Biochemist: The target is a DUF3558 domain-containing protein from Mycolicibacterium, possibly just one domain of it, and the minibinder has 72 residues.

Target: MVIAAIVGITAGIRGEPPTTATTADDFKAVCKNGSVSNAADYQKPHKVVTFYESVTGWSAVTMLGAGADYAGANLPPSSINVVACLSRRAGSEKKEGTCDYDSGGDKDRVSRYSVDYDVELREAKTGERIKSLGSVPGPSTRCPVVALYTASSHKMYGDPDKDQLNAMLKEFAAG

Starting binder: MYREDVELEIKGEIAKIRFVFNENGDDDSILYLTFPLDDYKVYFETENPSSEDIEEALRLMGRAIEAFKDEQ

Modelled complex:
Amino acid sequence: MVIAAIVGITAGIRGEPPTTATTADDFKAVCKNGSVSNAADYQKPHKVVTFYESVTGWSAVTMLGAGADYAGANLPPSSINVVACLSRRAGSEKKEGTCDYDSGGDKDRVSRYSVDYDVELREAKTGERIKSLGSVPGPSTRCPVVALYTASSHKMYGDPDKDQLNAMLKEFAAG
Amino acid sequence: MYREDVELEIKGEIAKIRFVFNENGDDDSILYLTFPLDDYKVYFETENPSSEDIEEALRLMGRAIEAFKDEQ
Repeated sequence: MVIAAIVGITAGIRGEPPTTATTADDFKAVCKNGSVSNAADYQKPHKVVTFYESVTGWSAVTMLGAGADYAGANLPPSSINVVACLSRRAGSEKKEGTCDYDSGGDKDRVSRYSVDYDVELREAKTGERIKSLGSVPGPSTRCPVVALYTASSHKMYGDPDKDQLNAMLKEFAAG
Repeated sequence: MYREDVELEIKGEIAKIRFVFNENGDDDSILYLTFPLDDYKVYFETENPSSEDIEEALRLMGRAIEAFKDEQ
């Protein structure tokens, strides 16, 4: 509840106050139970911006569907009407190996994991759930040349498979 | 061997970006980059960095900075 009614509200189950977006990245608020007040209404043509649950929180999936009308990297905020939120599926993590990184004299041994991402679509303007598209893998086949990890966990997760994700979004946008 | 440290102040925290290069300065130069900020670490090492590698390192440092600022 209950109490949340007073404050203009800490977030929780009802989501954040609406965001006025200046860039497509601001739409990540929808994955945090928020909404984007200057987004387009949910209607065709669908323009989708996509975020996934990384170790740093909700991060944009870039370079998705190069040249695609429905999911371009530089979509104007006023044209975006759908947000895809990719959550790591609980229980899907699999340790695939370790990577040794020499961080300027500190030797960090980082565990790399594959994981599955559940793909949920939400209306950008309202935050309302549209539907699930299923899942895409986040494979981890090698140690990345450029790595981001947390010192407290020494874990990293594979990024979502962009080809499978793009196929899902293309099918959604066509229907 | 050549090393540069650049200090940044982010929400009161001092972060250091460390670059390490071979002095030869040829195609076989090694570039190491480390960026520790609070709980986040970005690491990058390659003998022949591409523009894509550098862009990814910058992107990941940006992600770490944003996450750190959001936690404050």

What is the site like?

Structural biologist: It centers on the target's strand V146 to T150, flanked by Y52 to A60 and D100 to D108. The binder pairs its fourth strand with that central strand and lays its helix alongside. All structures and outcomes here come from a prediction model, so real binding may differ.

Biochemist: What does Y40->F + A67->Y do to the binder?

Structural biologist: It is predicted to be severely damaging. Strand residue Y40 and helix residue A67 both rest on the target's T56, and Y40 also meets T150. The candidate has no reliable pose, so I can only infer that the lost hydroxyl or the added ring upsets that corner.

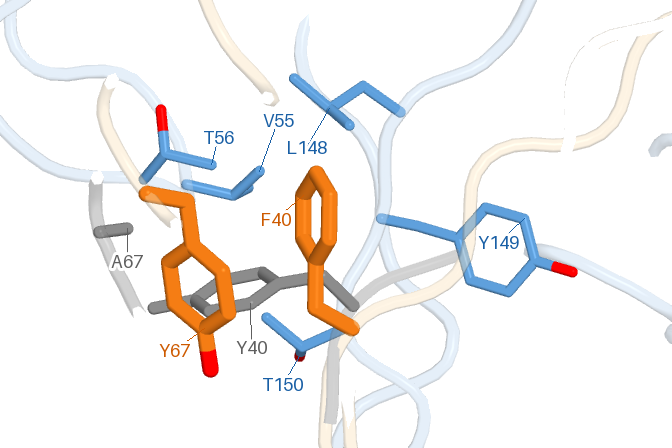
Y40->F + A67->Y near the target's T56 and T150, with old side chains gray, new ones orange and target residues blue. In every panel, a dashed line is a polar contact in that particular model; the description keeps to bonds found in a majority of the models.

Biochemist: And K41->Y + V42->Y, on the pairing strand?

Structural biologist: That is computed to be very unfavorable, with no dependable placement. K41 forms a salt bridge with the target's D108, which tyrosine cannot keep, and a ring may not fit where V42 meets the target's L148.

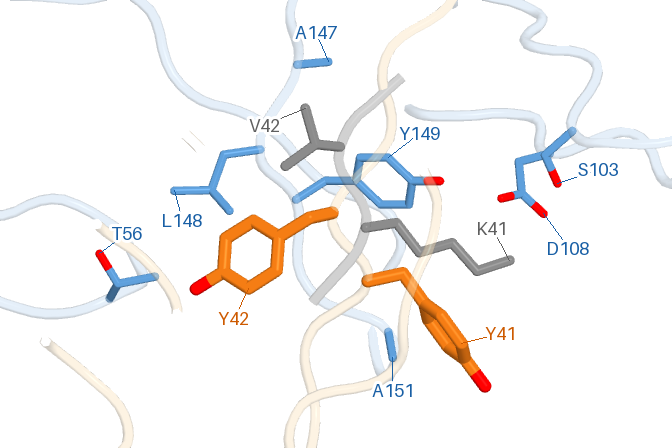
K41->Y + V42->Y near the target's D108, L148 and Y149.

Biochemist: What about D39->A + R63->I?

Structural biologist: The pair is predicted to be highly damaging. Loop residue D39 hydrogen-bonds to the target's A151 and S152, and helix residue R63 to its Y52 and A60 backbone. Neither new side chain can hydrogen-bond, which may be why the pose becomes uncertain.

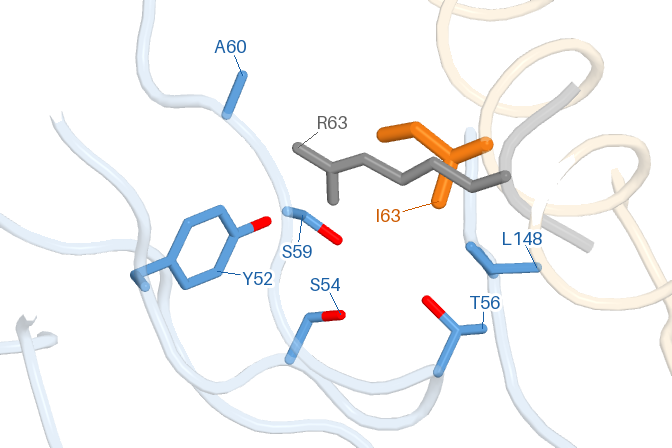
R63->I near the target's Y52, S59 and A60.

Biochemist: How does K41->R + A64->K fare?

Structural biologist: It is computed to be strongly unfavorable, and no clear pose emerges. Arginine retains the charge facing the target's D108 but changes shape. Helix residue A64 only grazes the target's T56 and L148, where lysine might lack room. Either could be responsible.

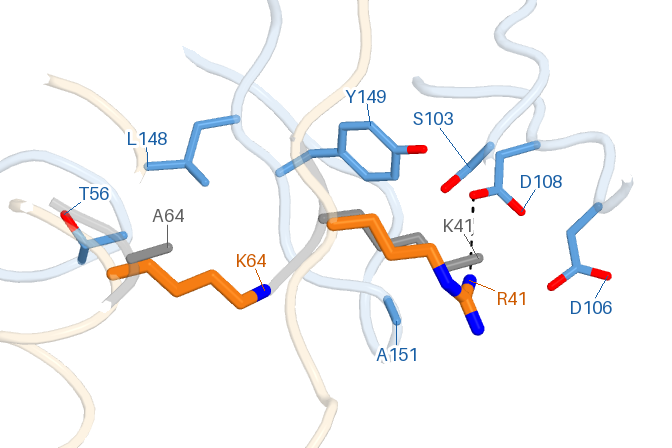
K41->R + A64->K near the target's D108, T56 and L148.

Biochemist: And E56->K + A57->I, in the helix?

Structural biologist: These are predicted to be very damaging. E56 lies against the target's V146, and A57 brushes it. Charge reversal or extra bulk could disturb that packing, but without a trustworthy pose the contacts cannot say which.

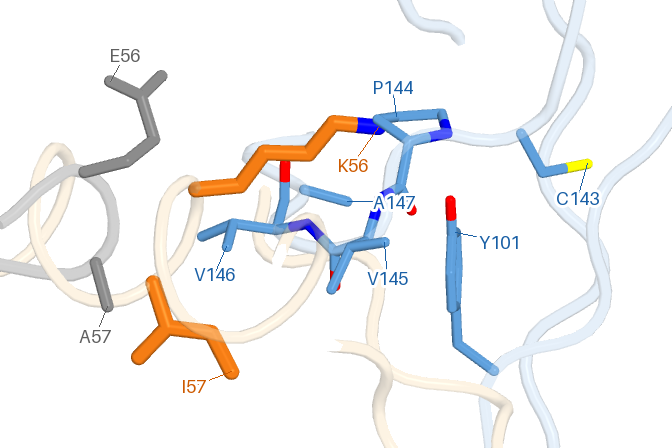
E56->K + A57->I overlaid on the parent's pose, near the target's V145 and V146.

Biochemist: What happens with K41->Y + L60->W?

Structural biologist: The result is computed to be sharply unfavorable, with placement unresolved. The salt bridge to the target's D108 is again impossible, and tryptophan may be too large where helix residue L60 covers the target's V146, A147 and L148.

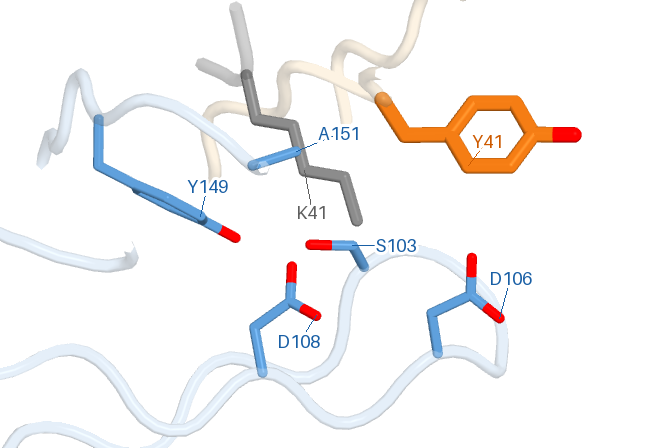
K41->Y overlaid on the parent's pose, near the target's D108 and Y149.

Biochemist: What about V20->I + F44->M?

Structural biologist: This candidate is predicted to be highly advantageous and becomes the parent. V20, on the second strand, has no steady target contact, while I20 just reaches the target's G104. F44 packs against the target's V145 and V146, and M44 mainly against V146. The binder's R63 also gains hydrogen bonds to the target's S54 and S59. Flexible methionine may let the strands settle together, but these modest shifts don't fully explain the gain, and neither mutation is isolated.

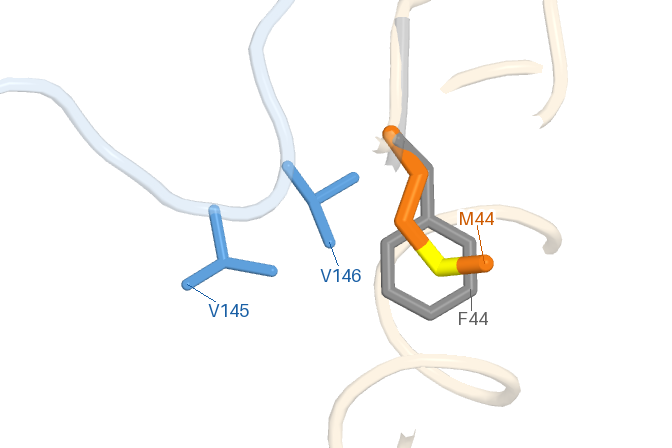
F44->M beside the target's V145 and V146.

Biochemist: On that parent, what does D39->M + R63->E do?

Structural biologist: It is computed to be very unfavorable, leaving no credible pose. Methionine cannot replace D39's side-chain hydrogen bonds to the target's A151 and S152. Glutamate is shorter than R63 and cannot donate hydrogen bonds to the target's S54, T56 and S59. Both losses plausibly matter.

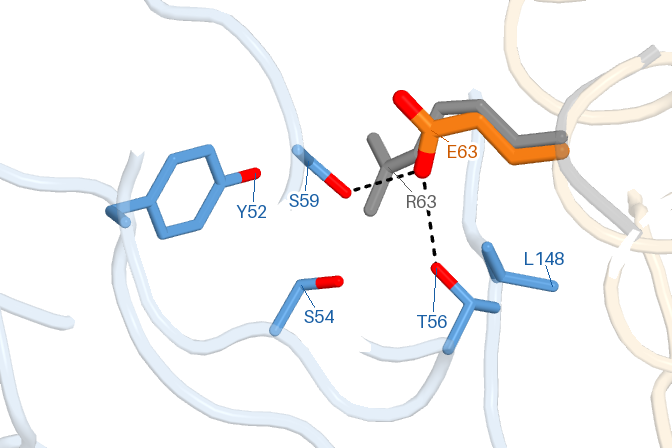
R63->E near the target's S54, T56 and S59.

Biochemist: And Y40->F + L60->F?

Structural biologist: Together they are predicted to be severely damaging, and the pose is unclear. One removes a hydroxyl near the target's T56 and T150; the other sets a ring over its V146 to L148. The recurrence of Y40->F casts suspicion on it without proving anything.

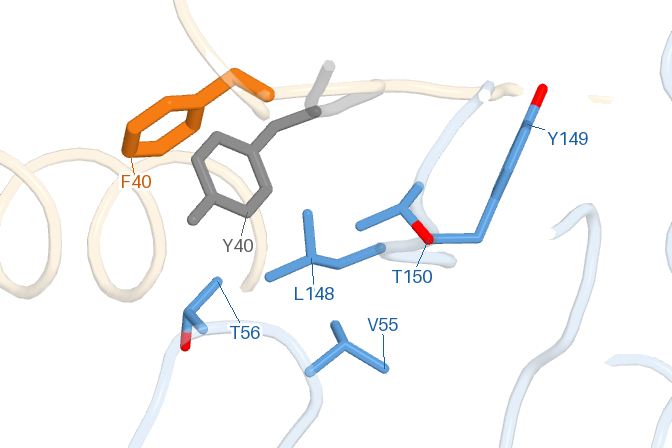
Y40->F overlaid on the parent's pose, near the target's T56 and T150.

Biochemist: How about V42->W + M44->W?

Structural biologist: That is computed to be strongly unfavorable, with no convincing placement. These strand residues meet the target's L148 and V146, respectively. Paired backbones must stay close, and tryptophans may wedge them apart.

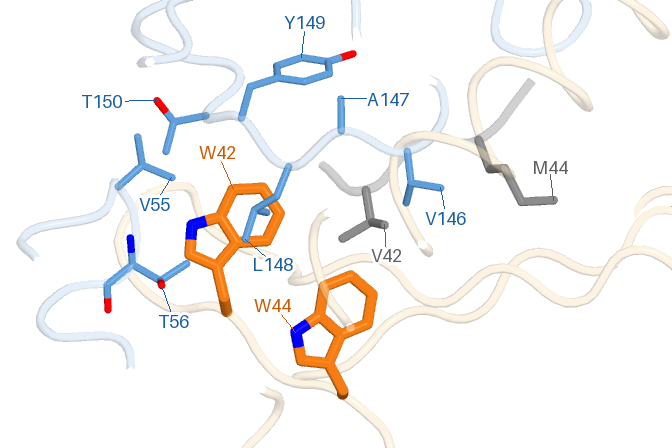
V42->W + M44->W overlaid on the parent's pose, near the target's V146 and L148.

Biochemist: What of Y32->Q + M44->Y?

Structural biologist: They are predicted to be highly damaging, and the pose is in doubt. Y32, on the third strand, lies against the target's S103 and G104 and hydrogen-bonds to the S103 backbone. Glutamine may not reproduce that fit, while tyrosine brings a rigid, polar-tipped ring to the target's V146.

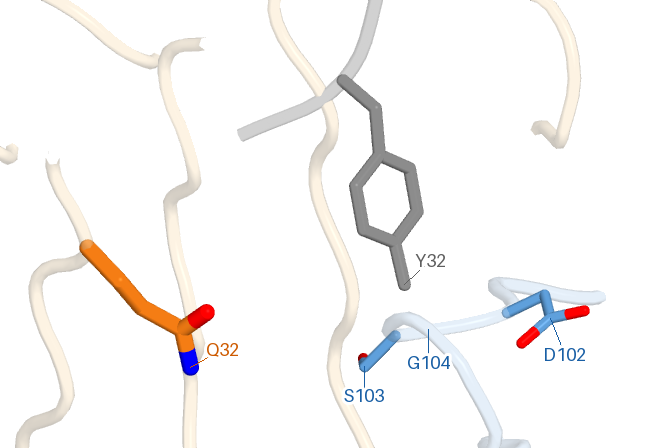
Y32->Q overlaid on the parent's pose, near the target's D102, S103 and G104.

Biochemist: And T34->L + D53->F?

Structural biologist: This pair is computed to be very unfavorable. Strand residue T34 rests on the target's S103, and helix residue D53 skims its V145 and V146. Both become larger and hydrophobic, but with no reliable pose the cause stays unclear.

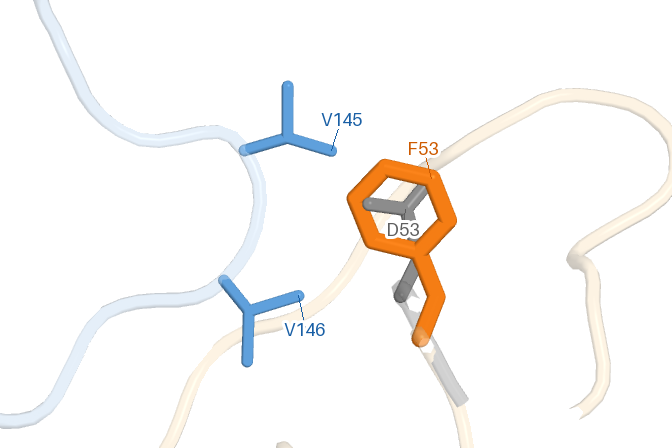
D53->F near the target's V145 and V146.

Biochemist: What does Y43->A + L60->Y do?

Structural biologist: It is predicted to be advantageous, and both mutations join the parent. A43 gives up Y43's contacts with the target's D102 but still touches Y101 and keeps the backbone pairing with A147. Y60 covers the target's V146 to L148, as leucine does. The binder's D53 now packs against the target's V145, although R63 loses its hydrogen bonds to S54 and S59. Trimming one side while filling the other may improve the fit. Evidently a ring can fit at 60, so bulk alone may not explain the earlier results there.

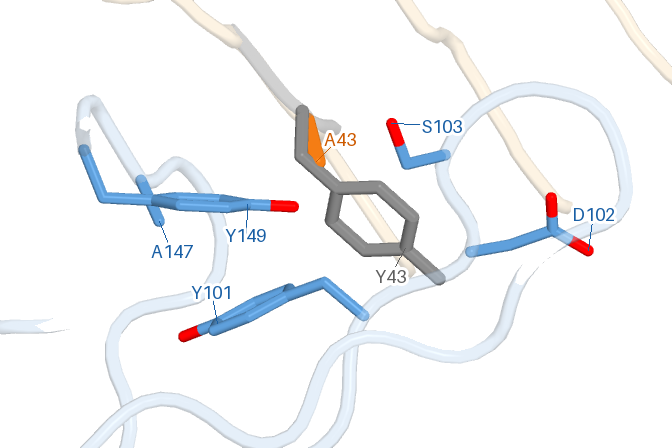
Y43->A near the target's Y101, D102 and A147.

Biochemist: And E45->N + D53->N?

Structural biologist: That is computed to be unfavorable, so the parent stays. On the pairing strand, N45 keeps E45's backbone bond to the target's V145 and adds contacts with Y101 and P144. N53 still meets V145, but M44 no longer packs against it. Removing the negative charges may matter, though the contacts offer no clear explanation.

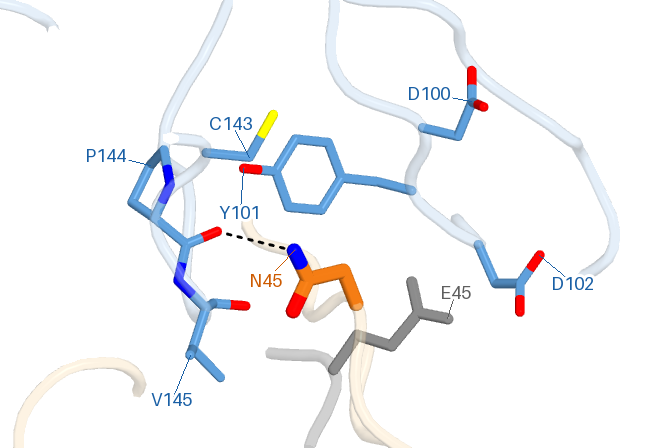
E45->N near the target's Y101, P144 and V145.

Biochemist: What about V42->N + E45->Y?

Structural biologist: It is predicted to be severely damaging, with no dependable pose. V42 now only lightly touches the target's V146 to L148, but asparagine is polar and less suited to a strand. Tyrosine might also disturb E45's backbone pairing with the target's V145.

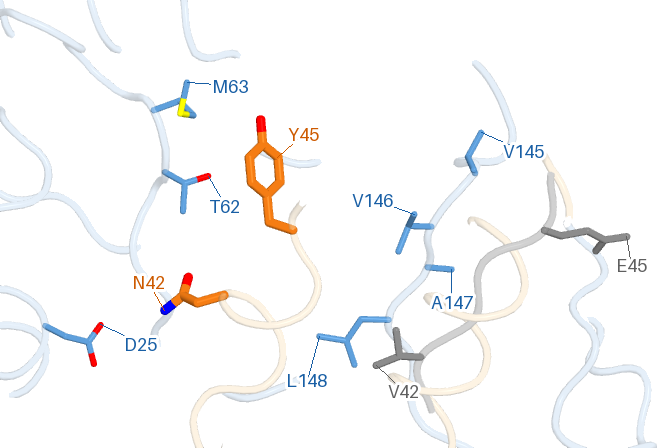
V42->N + E45->Y overlaid on the parent's pose, near the target's V145 to L148.

Biochemist: Which design comes out best overall?

Structural biologist: The one carrying V20->I + F44->M + Y43->A + L60->Y. It is computed to be far more favorable than the start, with a confidently predicted interface.

Its sequence: MYREDVELEIKGEIAKIRFIFNENGDDDSILYLTFPLDDYKVAMETENPSSEDIEEALRYMGRAIEAFKDEQ

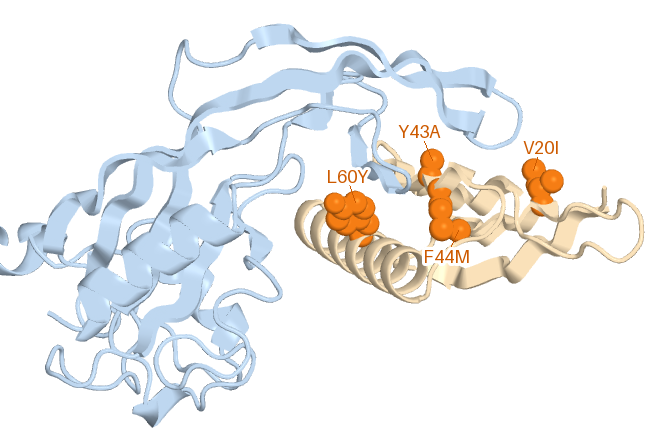
The final complex, with the target pale blue, the binder pale orange and side chains that differ from the start as orange spheres.

Biochemist: So what does this target want from a binder?

Structural biologist: The predictions favor backbone pairing from binder positions 39, 41, 43 and 45 to the target's A151, Y149, A147 and V145. Over the target's hydrophobic V146 to L148, they favor compact V42, flexible M44 and aromatic Y60, with small A43 facing Y101 and I20 on the second strand. Around that core, they favor keeping the binder's D39 for hydrogen bonds to S152, K41 for the salt bridge to D108, R63 for a hydrogen bond to Y52, and Y40 and small A67 against T56.

They disfavor stripping those polar groups, placing tryptophans on the pairing strand, or making position 42 polar. Since every mutation comes with a partner, these preferences remain inferences about combinations.